# A nanobody against lumazine-binding protein

The target is a bacterial lumazine-binding protein: MGAAAQAEDRPRSQQAAKPVYVQEYRAIVEVLNKYNEGCKQAKSSIMKPAFSEQATIFGVDANGKLAGGPIQGLFSAIDKPPFRPSPEARSAIVRIDIAGTAASARIDSNDVSGFSFTDFFNLLKVEGKWTVVSKIYHTHAAP

The starting nanobody, numbered sequentially rather than by an antibody scheme: DVQLQASGGGSVQAGGSLRLSCVASQNISFFFVMGWYRQVPGSQRERVALIWFGRTIYAGSVEGRFTISRDNAKNSIYLQMNNLKPEDSAVYYCRAGYEDDYWGQGTQVTVSS

Every structure and outcome here is computed, and none has been checked by experiment.

## CDR2 and its neighboring loops

What happens when the binder changes from L to G at position 50 and R to M at position 55? Predicted affinity falls sharply. In the starting design, these CDR2 residues rest against the target's P82 and T139, respectively. The variant has no reliable modelled pose, so neither substitution can be singled out.

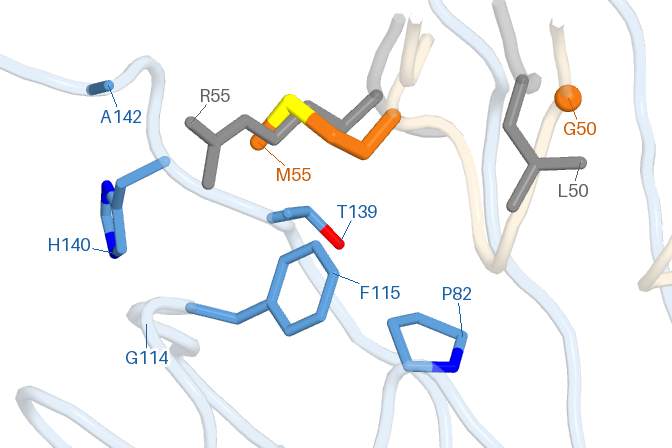
L to G at position 50 and R to M at position 55 near target P82 and T139, with old side chains gray, new ones orange and target residues blue. Throughout, dashed lines are the polar contacts of just the one model drawn; some don't hold up in repeat predictions, and the text doesn't count them.

What about F to S at position 30, with E to D at position 99? This variant is inferior by the score. Binder S30 keeps the backbone hydrogen bond to target G68. In CDR3, D99 still bonds to target S76 but loses the contact with Q72, perhaps because aspartate is one carbon shorter.

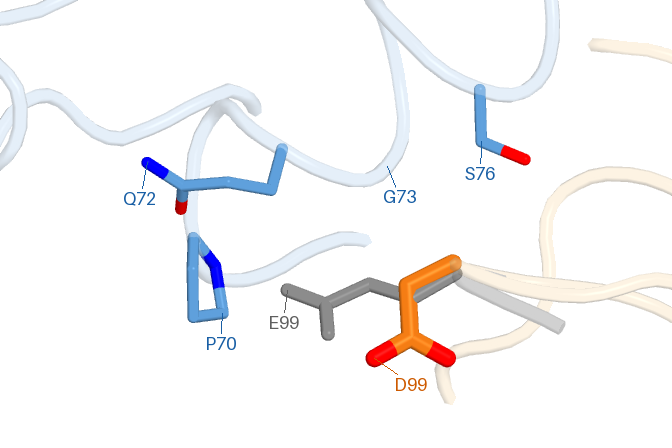
E to D at position 99, beside target Q72 and S76.

Suppose F to S at position 30 comes instead with W to A at position 52 and G to V at position 97? Predicted affinity rises greatly, and this becomes the working design.

Binder W52 covered target P82, F83, F115 and F117, whereas A52 touches only P82. However, binder F53 now reaches target F117, and binder R55 bonds to the backbone of target G114. V97 adds packing against target G73 and A77, where glycine made no lasting contact. Removing the bulky tryptophan may let its neighbors settle closer, though the three substitutions share the credit.

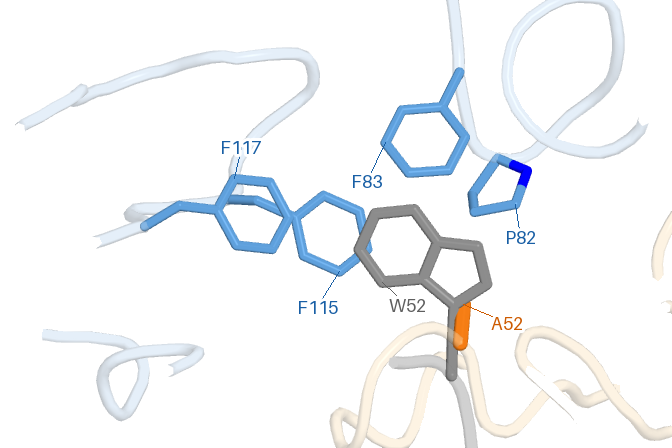
W to A at position 52, with target P82, F83, F115 and F117.

## CDR3 and the CDR1 backbone

How does the design respond to F to L at position 31 and R to F at position 95? Its predicted affinity falls. Neither residue at 31 holds a steady contact. Binder R95, however, lay against target K80 and hydrogen-bonded to the backbone of P81. Phenylalanine does neither, which probably contributes to the loss.

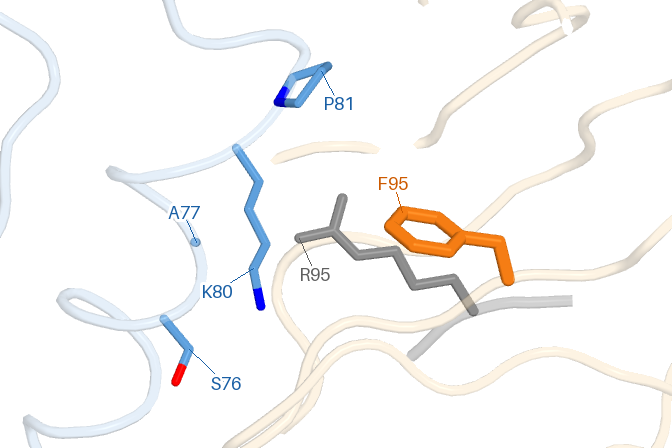
R to F at position 95, near target K80 and P81.

And Y to T at position 98, with E to Q at position 99? The score is about level, so the working design stays. Binder Y98 lay along target G68, G69 and P70, while T98 only grazes the nearby helix. Residue 99 moves from target P70 to Q72, and binder V33 picks up target P82, possibly offsetting the lost packing.

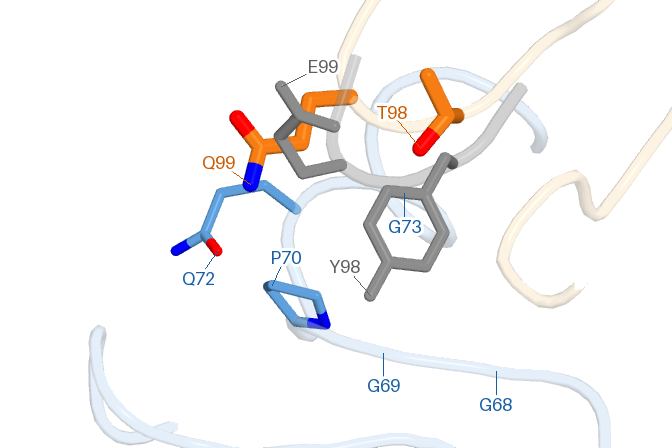
Y to T at position 98 and E to Q at position 99, by target G68, P70 and Q72.

What follows from S to L at position 30 and I to F at position 57? The variant is far inferior by the score. Binder L30 keeps the bond to target G68 and adds contact with L66 and A67. In CDR2, binder F57 meets target P82 and F115, just as isoleucine did. These contacts do not explain the drop.

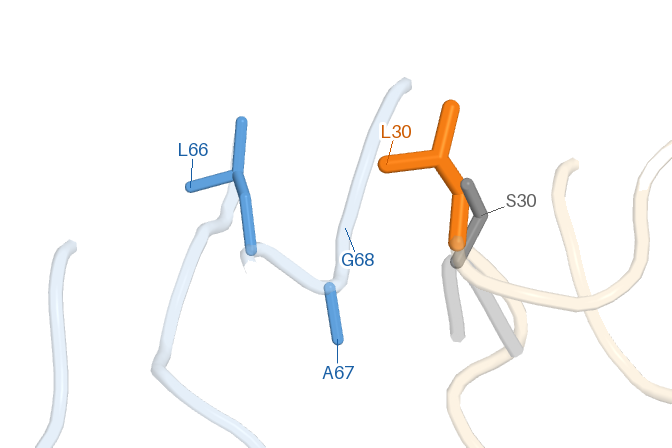
S to L at position 30, alongside target L66, A67 and G68.

## The aromatic positions

What if we combine F to Q at position 32, F to W at position 53 and E to M at position 99? Predicted affinity falls steeply. In CDR1, binder F32 packed against target I57, G68 and G73, while Q32 offers just a hydrogen bond to the I57 backbone. W53 touches more target residues than phenylalanine did but loses A77, and M99 adds target Q72 and S76. A polar amide may be a poor cover for the nonpolar patch beneath residue 32.

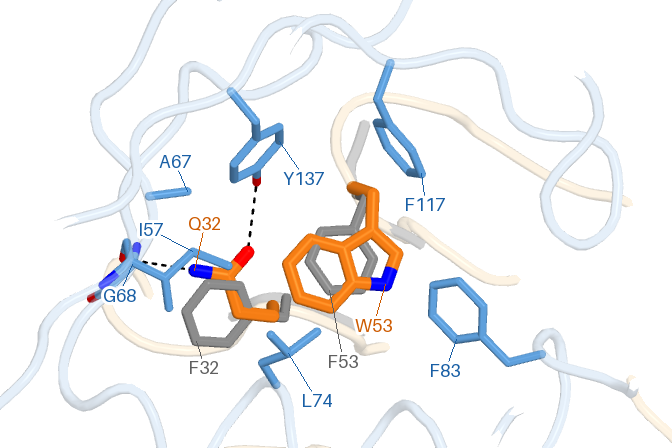
F to Q at position 32 and F to W at position 53, among target I57, F83, F117 and Y137.

How do F to M at position 32 and F to L at position 53 compare? They are inferior to the working design by the score. Binder M32 keeps target I57 and G73 but lets go of G68. L53 keeps target F83, F117 and Y137 but no longer reaches A77. Both remain hydrophobic, so shape and reach seem to matter as well.

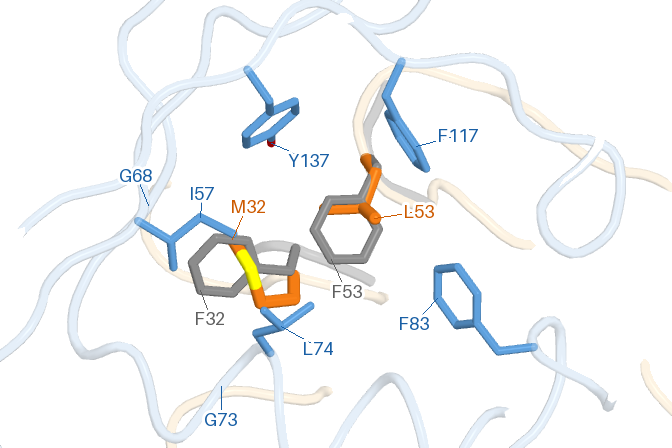
F to M at position 32 and F to L at position 53, with target I57, G73, F83 and F117.

Where do S to R at position 29, F to W at position 32 and R to N at position 95 lead? Predicted affinity falls. Binder R29 only brushes the target, as serine did, and W32 adds target Y137 to its contacts. N95 gives up target K80 and P81, as F95 did, which may outweigh the added packing.

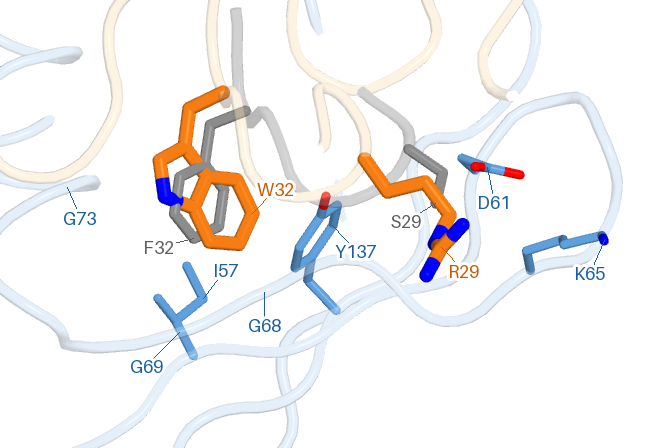
S to R at position 29 and F to W at position 32, near target K65, I57 and Y137.

What of L to F at position 50 and Y to W at position 98? Predicted affinity is essentially unchanged, and neither is kept. Binder F50 meets target P82 as leucine did. W98 leaves the target's G68–P70 loop for Q72, G73 and S76 on the helix, apparently trading one surface for a comparable one.

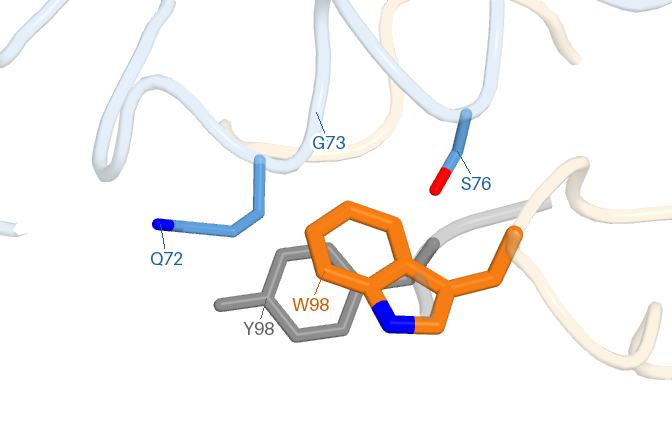
Y to W at position 98 by target Q72, G73 and S76, with the old binder laid onto the new pose.

And if the substitutions are F to L at position 32 and Y to F at position 98? This variant is superior by the score and becomes the working design. Binder L32 holds target I57, G68 and G73 and adds Y137. F98 preserves tyrosine's contacts, suggesting that the hydroxyl was dispensable. Branched leucine may fit its patch more snugly than a ring, but neither substitution is tested alone.

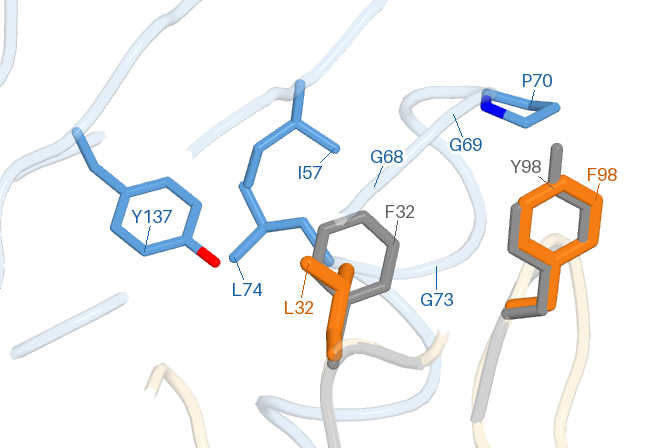
F to L at position 32 and Y to F at position 98, with target I57, G68, P70 and Y137.

What comes of F to Q at position 31, V to L at position 33 and F to V at position 53? A large fall in predicted affinity. Binder Q31 makes no stable contact, L33 presses on target A77 and P82, and the smaller V53 loses A77. The pose shifts, and binder L32 comes away from target G68 and Y137. Bulk moved from 53 to 33 may seat the binder less well.

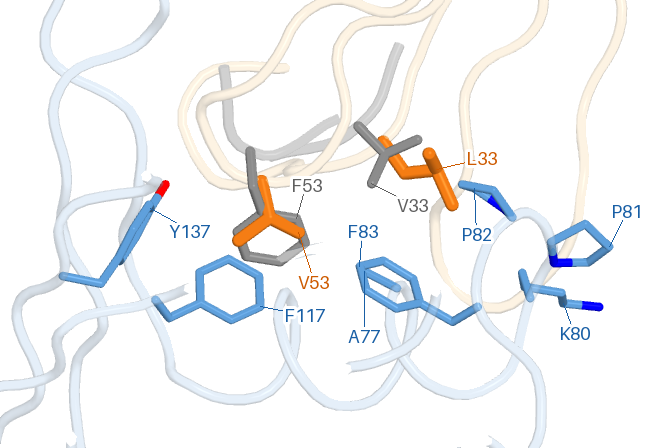
V to L at position 33 and F to V at position 53, around target A77, P82 and F83.

## Charged positions and the surrounding loops

How does a variant fare with S to Q at position 30, R to Y at position 55 and F to I at position 98? It is much inferior by the score. Binder Q30 keeps the backbone bond to target G68. R55 bonded to the backbone of target G114 and lay on F115 and T139. Y55 retains T139 but turns toward H140 and A142. Meanwhile, I98 loses the packing along target G68–P70.

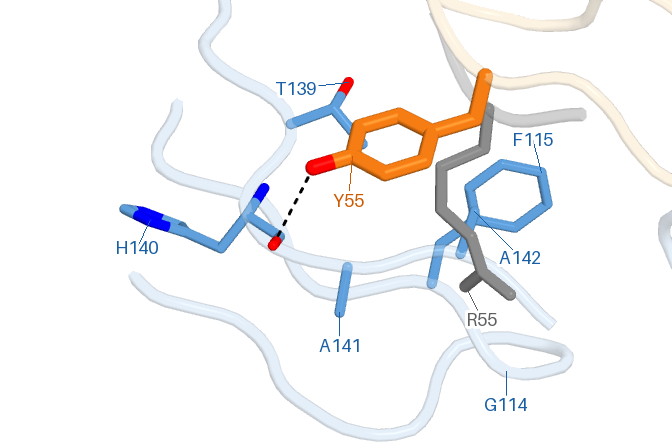
R to Y at position 55, between target G114, F115 and A142.

What if R to Y at position 55 comes only with S to N at position 30? Predicted affinity falls, though less steeply. Binder N30 preserves the bond to target G68, while Y55 again leaves G114 and F115 for the stretch from T139 to A142. Those new contacts seem not to replace arginine's long reach and its hydrogen bond to G114.

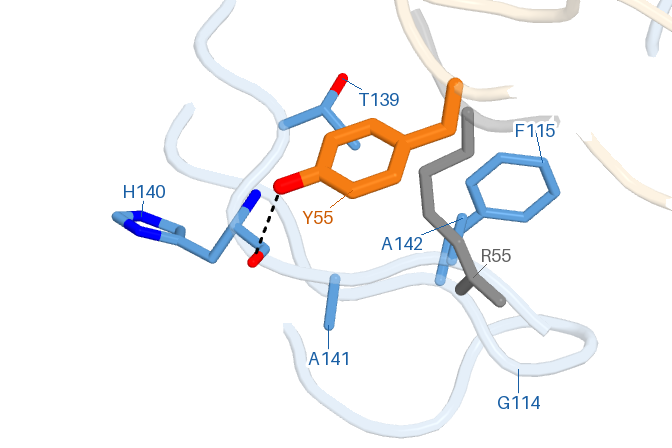
R to Y at position 55, with target T139, H140, A141 and A142.

What about R to E at position 95, together with D to A at position 101? Predicted affinity rises, and both enter the working design. The salt bridge to target K80 passes from binder D101 to E95, leaving A101 in only faint contact. Binder R47 also gains target P81. Lysine now faces an acid without a positive arginine alongside, a plausible advantage over both R95 and the uncharged F95 and N95.

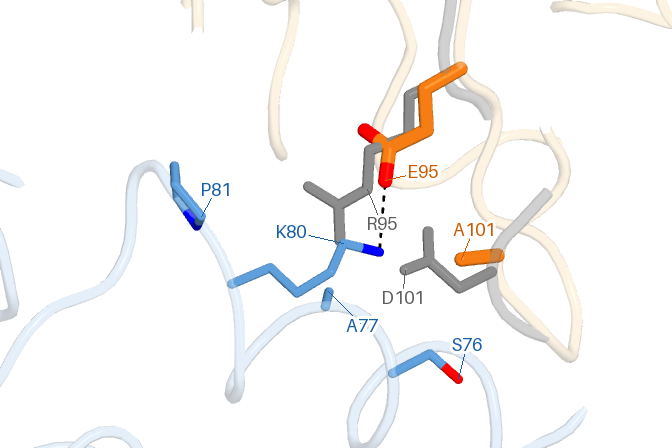
R to E at position 95 and D to A at position 101, beside target K80.

What is the effect of L to W at position 32 with F to V at position 53? By the score, the variant is far inferior. No dependable pose emerges, so its contacts are unknown. Binder L32 and F53 both touched target Y137, and enlarging one while shrinking the other may spoil their joint fit.

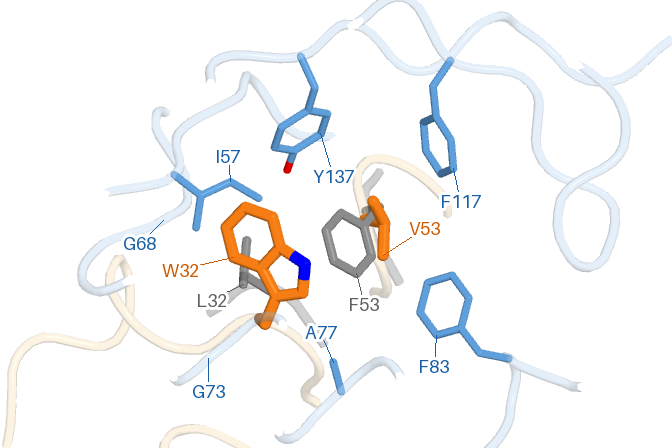
L to W at position 32 and F to V at position 53, near target I57, F83 and Y137.

Suppose we take S to G at position 29 and R to I at position 55? Predicted affinity falls a long way. Binder G29 loses serine's contact with target K65 and takes over the G68 bond from binder S30. I55 touches target T139 and A142, but its side chain cannot donate a hydrogen bond. As with tyrosine, G114 and F115 are lost.

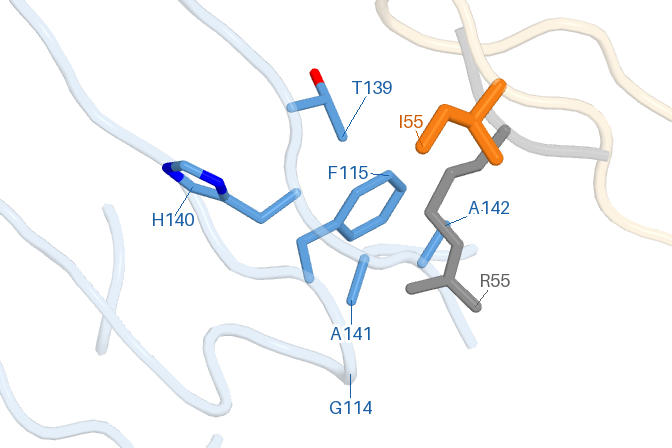
R to I at position 55, with target G114, F115, T139 and A142.

And S to N at position 29, with F to Y at position 53? The score marks this variant as far inferior. Binder N29 still meets target K65, and Y53 keeps all of phenylalanine's partners, although binder R47 loses target P81 and binder F98 loses target G68. The contacts say little about so large a drop. Burying a hydroxyl among target F83, F117 and Y137 may be costly.

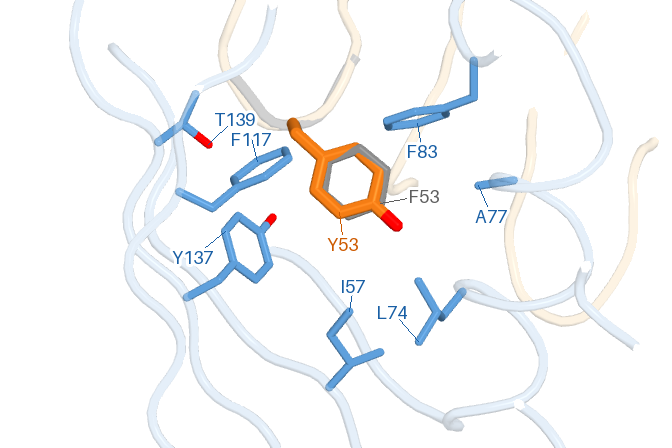
F to Y at position 53, among target A77, F83, F117 and Y137.

## The interface as a whole

The best design carries S30, L32, A52, E95, V97, F98 and A101, and its predicted affinity is far above that of the start: DVQLQASGGGSVQAGGSLRLSCVASQNISSFLVMGWYRQVPGSQRERVALIAFGRTIYAGSVEGRFTISRDNAKNSIYLQMNNLKPEDSAVYYCEAVFEDAYWGQGTQVTVSS

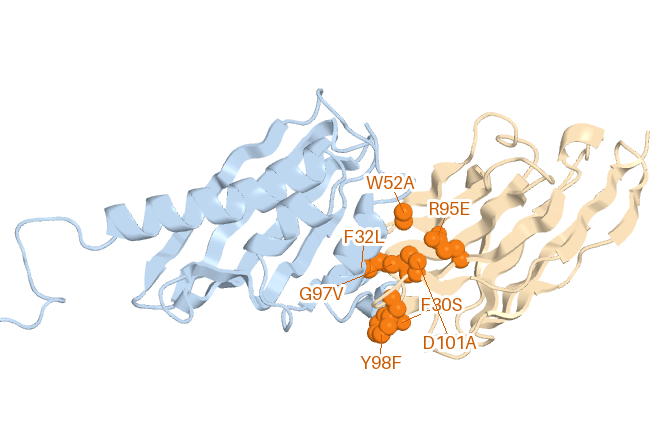
The final complex, with the target pale blue, the binder pale orange and side chains that differ from the start as orange spheres.

What does this target want from a binder? Substitutions always came in groups, so each preference is an inference. The predictions favor a closely fitted hydrophobic center: binder F53 against target A77, F83, F117 and Y137, and binder L32 over target I57, G68, G73 and Y137. Around it they favor a small side chain at 52, valine at 97 and a ring at 98 along target G68–P70, although 98 tolerates some variety.

At the edges, the predictions favor binder R55 reaching the backbone of target G114, an acid at 95 facing target K80 with alanine at 101, and a backbone bond from binder S30 to target G68. The framework's R70 keeps its salt bridge with target D61 and is never varied.

They disfavor replacing binder F53 or R55, a polar or very large residue at 32, and an uncharged one at 95. Extra contacts alone are a poor guide, since several variants gain them while predicted affinity falls.